Scientist: The target is the CRISPR type III-B/RAMP module-associated protein Cmr5 from Halanaerobiales: MENKNVSLQISAYSYKCITEISDKKYKAKYKTIAKKLGQMILKNGLIQTLVFLHSKNKDEHKQLIKHLVKWWEKTSRLDGSLVTKEIDYEDEEMSTANQKALEKVTQLSSKNYKLYTKESLKLSIWLARLADGMIADEE

The starting antibody Fv, numbered sequentially along each chain, is: VH: EVQLEESGPELVKPGASVKISCKASGYDLSDYPINWLRQKPGQGLEWIGWVVGEFDEYNEKFKDKATLTADTSSSIVYMHLSSLTSDDNAVYFCTRQDDTGTLEYWGEGTLLTVSS VL: DILMTQTPLSLPVSLGDQASISCRSSQSLLIYNDLTFLEWYLQKPGQSPTLLIYKLSIRYSGVPDRFSGSGSGTDFTLKISRVEAEDLGVYYCFQGFQEPYTFGAGTKLEVK

The predicted pose of the binder on its target:
């Protein structure tokens, strides 16, 4: 009587993420950074990407980190508890929760780090696609 | 001026392995995944998997058949196919997946013939 | 897995005719009201496939305006308003929406 095999589609999750920010003043800035996320991860790695986003710490950066962390928690392709077990975005400031997540990512085994990085790349592609299609550019 | 240049045709014996290459030019190989597809004679296209940098993903159907690697310094992607049989007779394409998720640039295909 | 079913498998036409190719997905490819991640590719004999249409209805750069894509969440159509000799080949619908990525079986557009 195990876990039900409930597979959350990355596209559905990404749609929810973009909808959440679509009425925010920072939506165009989120779109800009979301479209760069994949290349940042590929060129600099997941940890350095998270450090950069966290160091900037504006609303768009904080929300993007949260979207990554919540994906790690929800996807059936990861053991998200390695990072998210003691993190609760409902009870904590977003910056504090994001800092805890970054610290946990630095503690992942080499094997798990690679899996988290792959999932983050896959999410970045979908966030870019949906941001491009759903968020107008700032002019 | 993005180009993908695949290695030439391969003729191999059953049970052998083969390594097909795809050389990328006009962009940084680490920026976009390379996907591999198979097209058996007279049939449609099947997705095998993708690779970018150290990361790869496979169609479950091919996980025990294909291994994808990238050599970013030489700008070459490789597909290793093992334990070949006549069922592996096909043309194999590499194609670059861009930011929109589309398969915009294609290699010319590598014909693999497995014969006794 | 998302199954992509194309009809017809063979479509003989006279040059200058309108052609219409159908594709049906086993799951919706619609994300938002007007965002549908469906693509069309043309493969000419002895060549690699080339991108024609993405996001349901957007023509790729350099694709003539006689090609148009349309549809709903699971039912899609590629139309060619005036078939030219250079349009002959096999047309594939494709979803890169959910892994494993899948193609339709193809529709061969050929001269009657």
């Amino acid at each position: 009587m195990e876990n039900k095999n409930v597979s959350l589609q990355i596209s559905a999750y990404s749609y929810k993420c973009i909808t959440e920010i679509s009425d925010k003043k920072y939506k165009a800035k989120y779109k800009t950074i979301a479209k760069k996320l994949g290349q940042m991860i590929l060129k600099n790695g997941l940890i350095q990407t998270l450090v950069f986003l966290h160091s900037k710490n504006k609303d768009e950066h904080k929300q993007l980190i949260k979207h990554l962390v919540k994906w790690w928690e929800k996807t059936s392709r990861l053991d998200g508890s390695l990072v998210t077990k003691e993190i609760d975005y409902e009870d904590e400031e977003m910056s504090t929760a994001n800092q805890k997540a970054l610290e946990k990512v630095t503690q992942l085994s080499s094997k798990n780090y690679k899996l988290y990085t792959k999932e983050s790349l896959k999410l970045s592609i979908w966030l870019a696609r949906l941001a491009d299609g759903m968020i107008a550019d700032e002019e | 001026e993005v180009q993908l240049e695949e290695s030439g045709p391969e003729l191999v014996k059953p049970g052998a392995s083969v390594k097909i290459s795809c050389k990328a030019s006009g962009y940084d190989l680490s920026d976009y995944p390379i996907n591999w597809l198979r097209q058996k004679p007279g049939q449609g296209l099947e997705w095998i998997g993708w690779v970018v940098g150290e990361f790869d993903e496979y169609n479950e159907k091919f996980k025990d058949k294909a291994t994808l690697t990238a050599d970013t310094s030489s700008s070459i992607v490789y597909m290793h196919l093992s334990s070949l049989t006549s069922d592996d007779n096909a043309v194999y394409f590499c194609t670059r997946q861009d930011d929109t998720g589309t398969l915009e640039y294609w290699g010319e295909g590598t014909l693999l013939t497995v014969s006794s | 897995d998302i199954l992509m079913t194309q009809t017809p498998l063979s479509l003989p036409v006279s040059l200058g005719d309108q052609a219409s190719i159908s594709c049906r997905s086993s799951q919706s490819l619609l994300i938002y009201n007007d965002l549908t991640f469906l693509e069309w590719y043309l493969q000419k004999p002895g060549q690699s496939p080339t991108l024609l249409i993405y996001k349901l209805s957007i023509r790729y750069s350099g694709v003539p305006d006689r090609f148009s894509g349309s549809g709903s969440g699971t039912d899609f159509t590629l139309k060619i308003s005036r078939v030219e000799a250079e349009d002959l080949g096999v047309y594939y619908c494709f979803q890169g929406f959910q892994e494993p990525y899948t193609f339709g079986a193809g529709t061969k557009l050929e001269v009657k």

Colleague: All structures and binding effects here come from computer prediction, not laboratory measurement.

Scientist: The first step changes heavy phenylalanine 55 to arginine and light isoleucine 31 to phenylalanine. The phenylalanine rests against target Lys114, Thr117, Lys118 and Leu121, the isoleucine against Ser11, Tyr15 and Leu130. What would you expect for binding?

Colleague: Probably much weaker, with no reliable pose predicted. Arginine may be repelled by the lysines, or phenylalanine may crowd its patch. We drop both.

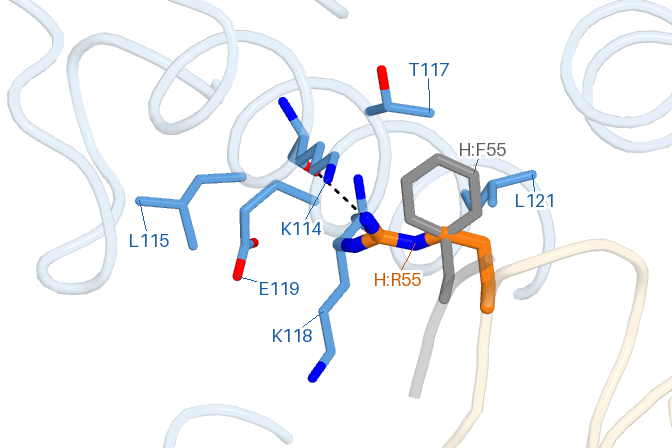
Heavy phenylalanine 55 to arginine near target Lys114, Thr117, Lys118 and Leu121, with the old side chain gray, the new orange and the target blue. Here and below, any dashes link polar atoms that lie close in one sampled model; the description keeps to bonds found in a majority of the models.

Scientist: Heavy glutamate 54 to proline, with heavy glutamate 57 to lysine. The first grazes target Lys114; the second forms salt bridges with Lys118 and Lys122. Keep or toss?

Colleague: Toss; predicted binding worsens sharply, and no trustworthy pose emerges. Reversing the charge probably turns attraction into repulsion, and proline may distort the loop.

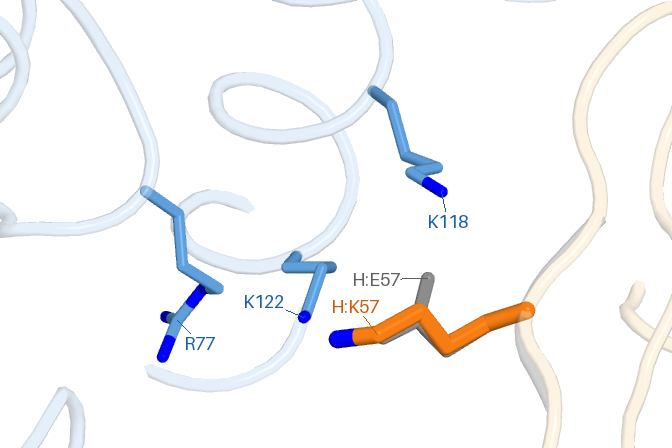
Heavy glutamate 57 to lysine, overlaid on the earlier pose, near target Arg77, Lys118 and Lys122.

Scientist: Heavy Gly53 has no stable contact, and heavy Glu54 only brushes target Lys114. What happens to affinity with glycine 53 to glutamine and glutamate 54 to aspartate?

Colleague: Predicted affinity rises greatly, making this the baseline. Heavy Gln53 packs against target Leu42 and hydrogen-bonds to its backbone. Heavy Asp54 gains a backbone hydrogen bond to target Lys114, and heavy Asp31 one to Gln39. The pair likely seats the loop better, though I can't divide the credit.

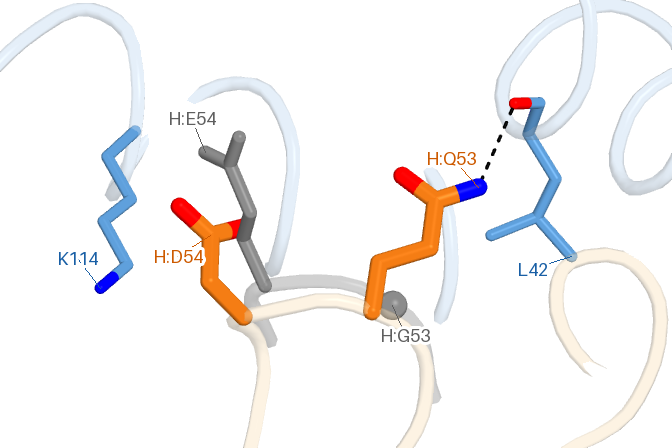
Heavy glycine 53 to glutamine and glutamate 54 to aspartate, with target Leu42 and Lys114.

Scientist: Classify heavy glutamate 57 to tyrosine with light phenylalanine 37 to glutamine. The glutamate pairs with target Lys118 and Lys122; the phenylalanine lies against Trp126, Arg129 and Leu130.

Colleague: Predicted binding is greatly decreased, without a dependable pose. Losing the charge, the aromatic packing or both could explain it.

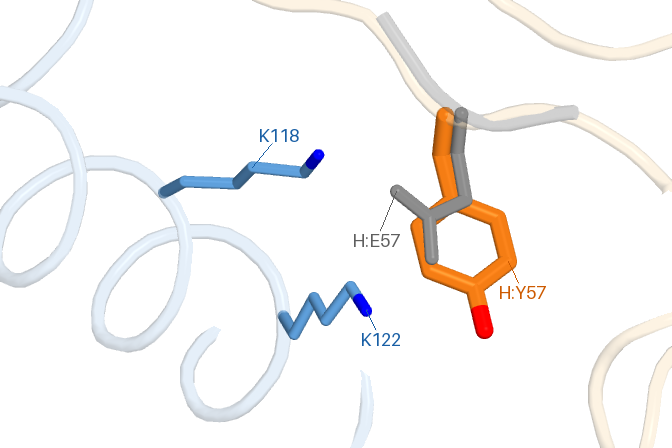
Heavy glutamate 57 to tyrosine, with target Lys118 and Lys122.

Scientist: What would you expect from that same heavy glutamate 57 to serine, plus light tyrosine 32 to phenylalanine? The tyrosine contacts target Tyr15 and Met134.

Colleague: Much weaker binding is predicted. Light Phe32 preserves both contacts, but heavy Ser57 hardly reaches target Lys122. Heavy Tyr32 gains a hydrogen bond to target Gln39 as heavy Asp31 loses its own. The missing salt bridges are the likeliest cause.

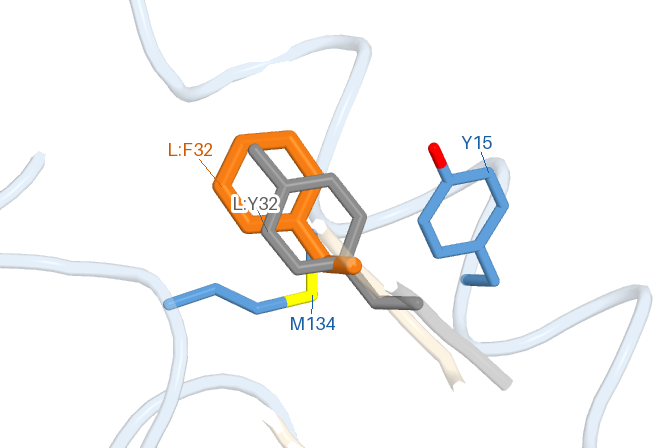
Light tyrosine 32 to phenylalanine, with target Tyr15 and Met134.

Scientist: Heavy aspartate 56 to asparagine, and light glutamine 98 to asparagine. The aspartate makes a backbone hydrogen bond to target Lys118; the glutamine touches Ser7. Keep or toss?

Colleague: Either; predicted binding is about the same, so the baseline stays. Both contacts survive, suggesting heavy position 56 doesn't need its charge.

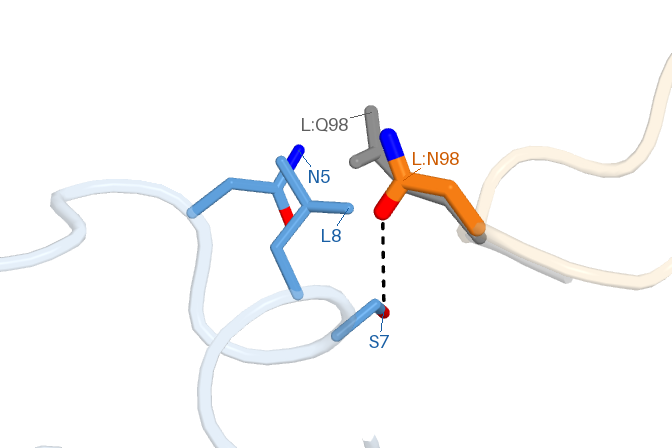
Light glutamine 98 to asparagine, with target Asn5, Ser7 and Leu8.

Scientist: Heavy Tyr32 skims target Gln39, and light Lys55 forms a salt bridge with target Asp132. What happens with tyrosine 32 to tryptophan and lysine 55 to asparagine?

Colleague: Modelled affinity falls. Heavy Trp32 packs against target Gln39, but light Asn55 finds no lasting partner, and heavy Thr100 loses its backbone hydrogen bond to target Arg129. The extra packing probably can't repay those polar losses.

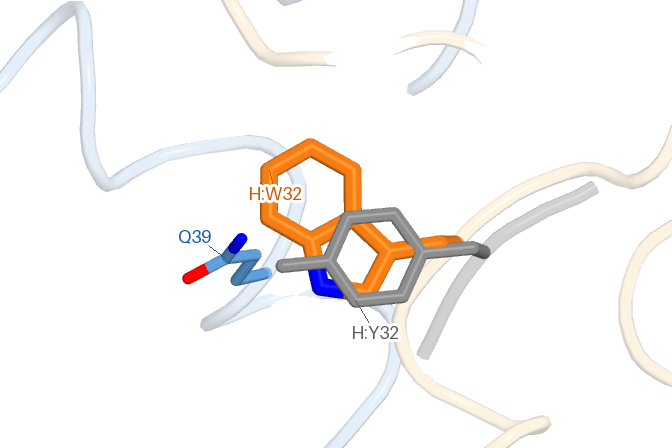
Heavy tyrosine 32 to tryptophan, with target Gln39.

Scientist: Classify heavy tryptophan 50 to glutamate with heavy aspartate 56 to tryptophan. The old tryptophan just reaches target Lys122; the aspartate has its backbone bond to Lys118.

Colleague: Sharply decreased, by prediction. Heavy Trp56 retains that bond, heavy Glu50 makes no consistent contact, and heavy Asp54 loses its backbone bond to target Lys114. Perhaps the original tryptophan supports the loop's shape.

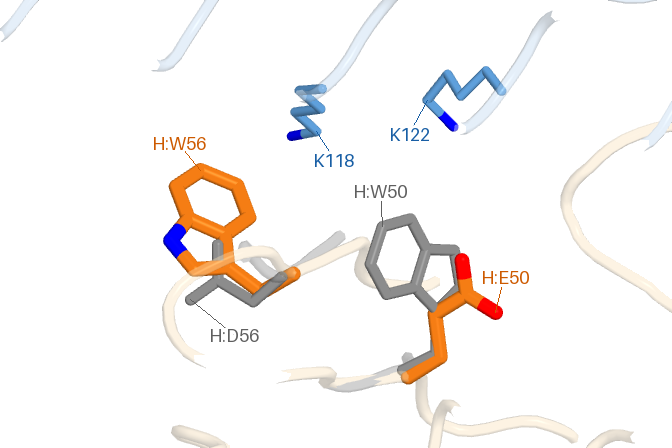
Heavy tryptophan 50 to glutamate and aspartate 56 to tryptophan, with target Lys118 and Lys122.

Scientist: Heavy Asp31 has a salt bridge to target Lys43 and a backbone bond to Gln39. Heavy Asp99 grazes target Ile125 and Ala128. What would you expect from aspartate 31 to leucine and aspartate 99 to glutamine?

Colleague: Stronger predicted binding, and a new baseline. Heavy Leu31 gives up the salt bridge but keeps the backbone bond and packs against target Leu42 and Lys43. Heavy Gln99 settles against target Gln39. Lysine has a long hydrocarbon stem, so leucine may suit this patch better than a charge.

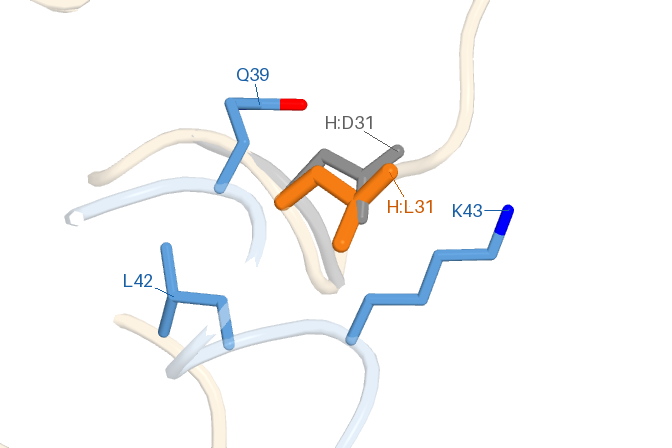
Heavy aspartate 31 to leucine, with target Gln39, Leu42 and Lys43.

Scientist: Heavy glycine 101 to leucine, and light phenylalanine 37 to tyrosine. The glycine brushes target Ile125 and Arg129; the ring contacts Trp126, Arg129 and Leu130. Keep or toss?

Colleague: Either; computed binding hardly moves, and the baseline stands. Heavy Leu101 only skims target Arg129. Light Tyr37 packs against that arginine and hydrogen-bonds to its backbone, perhaps offsetting its lost contacts with the other two.

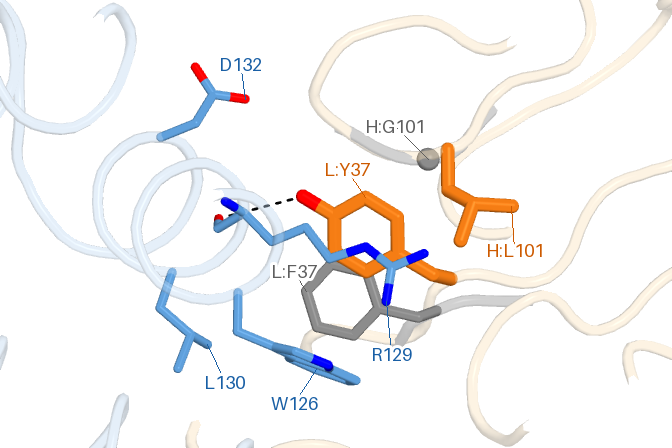
Light phenylalanine 37 to tyrosine and heavy glycine 101 to leucine, with target Trp126, Arg129, Leu130 and Asp132.

Scientist: What happens with heavy glutamine 99 to glycine and light tyrosine 32 to serine? They currently lean on target Gln39 and Tyr15, respectively.

Colleague: Predicted affinity falls. Heavy Gly99 merely grazes target Ala128, and light Ser32 scarcely reaches Tyr15 and Met134. Light Glu99 also loses a salt bridge to target Lys122. Both replacements are probably too small to fill their spaces.

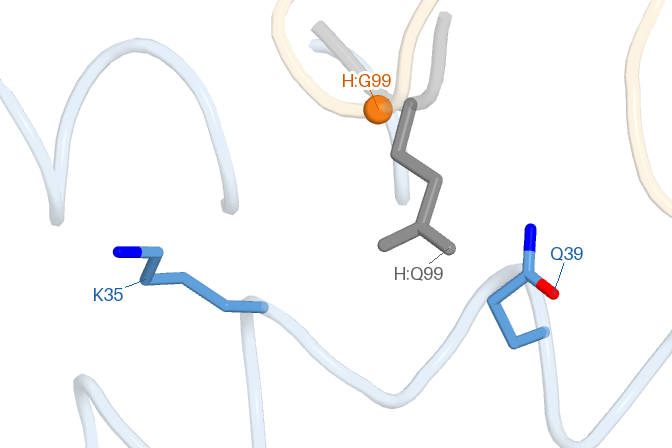
Heavy glutamine 99 to glycine, with target Lys35 and Gln39.

Scientist: Classify heavy leucine 31 to aspartate, again with heavy glutamine 99 to glycine. The leucine covers target Leu42 and Lys43; the glutamine meets Gln39.

Colleague: Decreased, in the prediction. The salt bridge to target Lys43 returns, but these positions stop packing against Leu42 and Gln39. That fits packing mattering more here, although glycine may also loosen the loop.

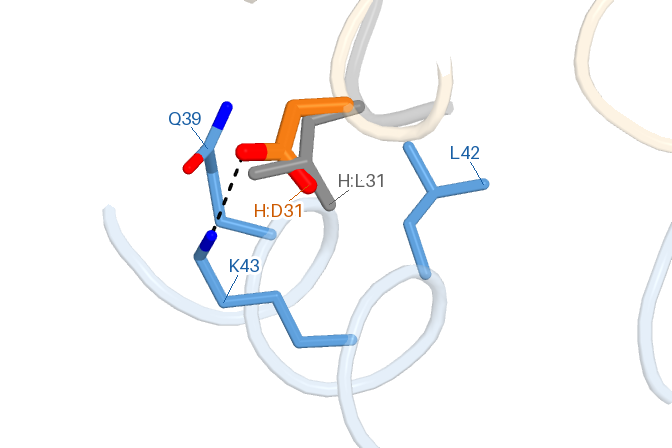
Heavy leucine 31 to aspartate, with target Gln39, Leu42 and Lys43.

Scientist: What would you expect from heavy aspartate 56 to tyrosine and heavy glutamine 99 to threonine? Their partners are target Lys118, through a backbone bond, and Gln39.

Colleague: Probably nothing; predicted binding is similar and both contacts persist, so we hold the baseline. Heavy position 56 apparently tolerates a ring, which points toward heavy Trp50 as the costlier loss earlier.

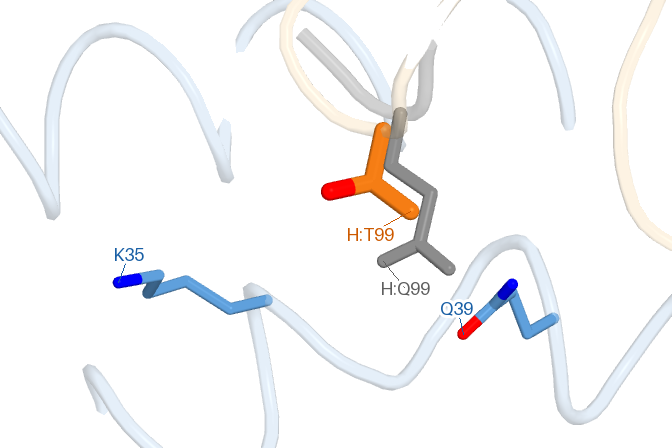
Heavy glutamine 99 to threonine, with target Lys35 and Gln39.

Scientist: Light isoleucine 31 to valine, and light glycine 96 to alanine. The isoleucine touches target Tyr15 and Leu130; the glycine makes a backbone bond to Arg129. Keep or toss?

Colleague: Either; modelled binding is essentially unaffected, leaving the baseline in place. Those contacts remain, and light Val31 adds target Trp126. A methyl group more or less seems easily accommodated.

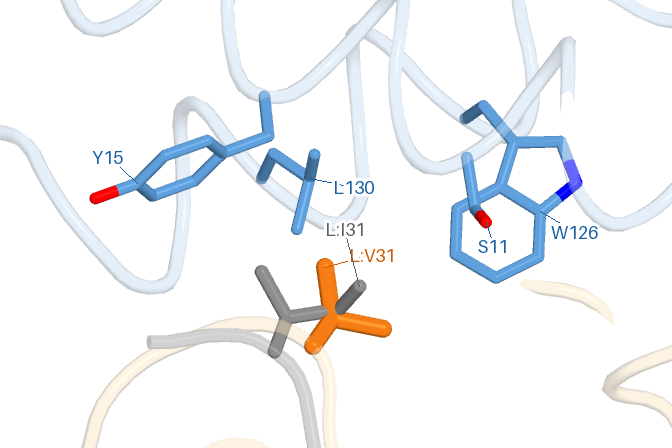
Light isoleucine 31 to valine, with target Ser11, Tyr15, Trp126 and Leu130.

Scientist: Light Asn33 has no regular partner, while light Leu35 sits against target Gly133 and Met134. What happens with asparagine 33 to arginine and leucine 35 to phenylalanine?

Colleague: Predicted affinity holds steady, and so does the baseline. Light Arg33 remains unpaired, and light Phe35 covers the same patch, which seems to accept either hydrophobic shape. A new hydrogen bond from light Asp34 to target Tyr15 brings no evident benefit.

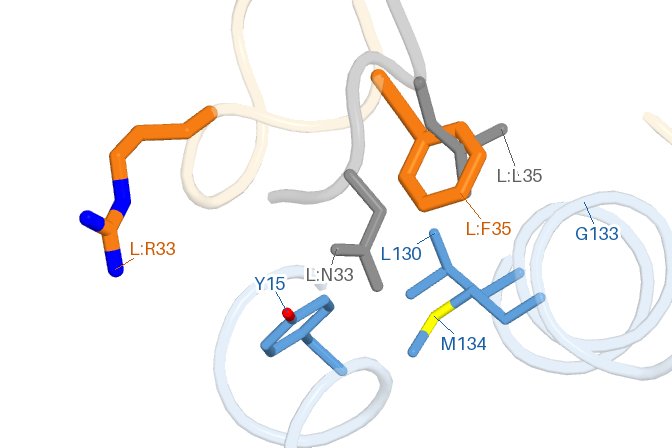
Light asparagine 33 to arginine and leucine 35 to phenylalanine, with target Tyr15, Leu130, Gly133 and Met134.

Scientist: Classify heavy glutamine 99 to glutamate with light phenylalanine 97 to isoleucine. The glutamine contacts target Gln39; the phenylalanine spans Leu8, Ser11 and Trp126.

Colleague: Roughly unchanged, by prediction, so neither is adopted. Heavy Glu99 only brushes target Lys35, Ile125 and Ala128. Light Ile97 retains just target Trp126, and light Ile31 loses Tyr15 and Leu130. The contacts don't explain why this costs so little.

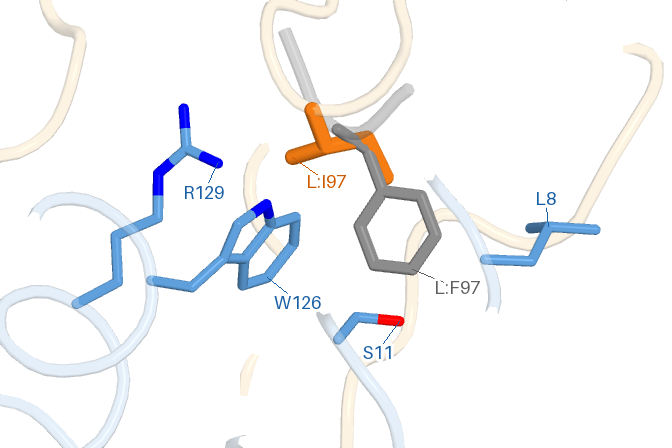
Light phenylalanine 97 to isoleucine, with target Leu8, Ser11, Trp126 and Arg129.

Scientist: What would you expect from heavy leucine 31 to phenylalanine and heavy aspartate 54 to tryptophan? The leucine meets target Gln39, Leu42 and Lys43. The aspartate now holds Lys114 by a salt bridge and a backbone bond.

Colleague: Far weaker predicted binding. Heavy Phe31 preserves its contacts, while heavy Trp54 only packs against target Lys114. Losing both polar links is the likelier cause.

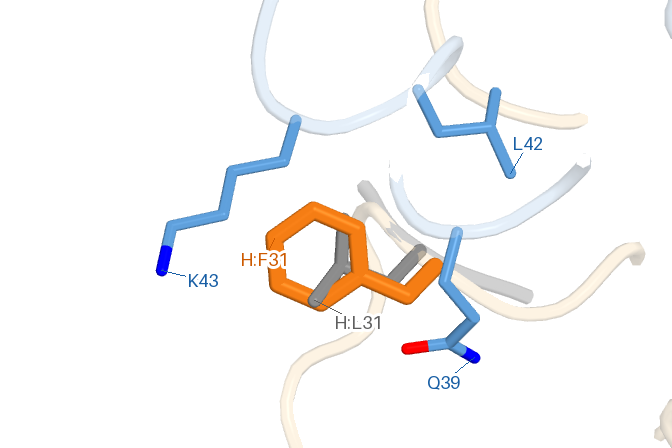
Heavy leucine 31 to phenylalanine, with target Gln39, Leu42 and Lys43.

Scientist: Which design comes out best?

Colleague: The baseline carrying heavy Leu31, Gln53, Asp54 and Gln99, predicted to bind far better than the start: VH: EVQLEESGPELVKPGASVKISCKASGYDLSLYPINWLRQKPGQGLEWIGWVVQDFDEYNEKFKDKATLTADTSSSIVYMHLSSLTSDDNAVYFCTRQDQTGTLEYWGEGTLLTVSS VL: DILMTQTPLSLPVSLGDQASISCRSSQSLLIYNDLTFLEWYLQKPGQSPTLLIYKLSIRYSGVPDRFSGSGSGTDFTLKISRVEAEDLGVYYCFQGFQEPYTFGAGTKLEVK

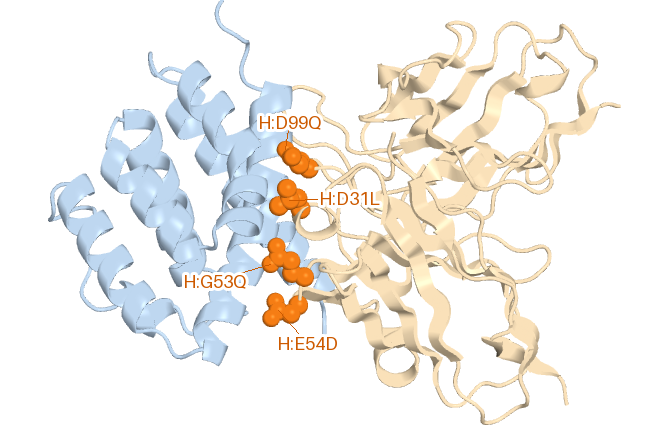
The final complex, with the target pale blue, the binder pale orange and the mutated side chains as orange spheres.

Scientist: So what does this target want?

Colleague: The predictions favor acids at heavy 54 and 57, facing target Lys114, Lys118 and Lys122, with heavy Phe55 packed alongside. Near target Gln39, Leu42 and Lys43, they favor a hydrophobic heavy 31, glutamine at heavy 53, and more than glycine at heavy 99. On the light chain, they favor a small branched hydrophobe at 31, rings at 32 and 37 against target Tyr15 and Arg129, and Lys55 opposite target Asp132. Heavy 56 and light 35 look tolerant.

Avoid positive charge near the target's lysine cluster, replacing heavy Trp50, or trading those salt bridges for bulk. Since the mutations come in pairs, each single-position preference remains an inference.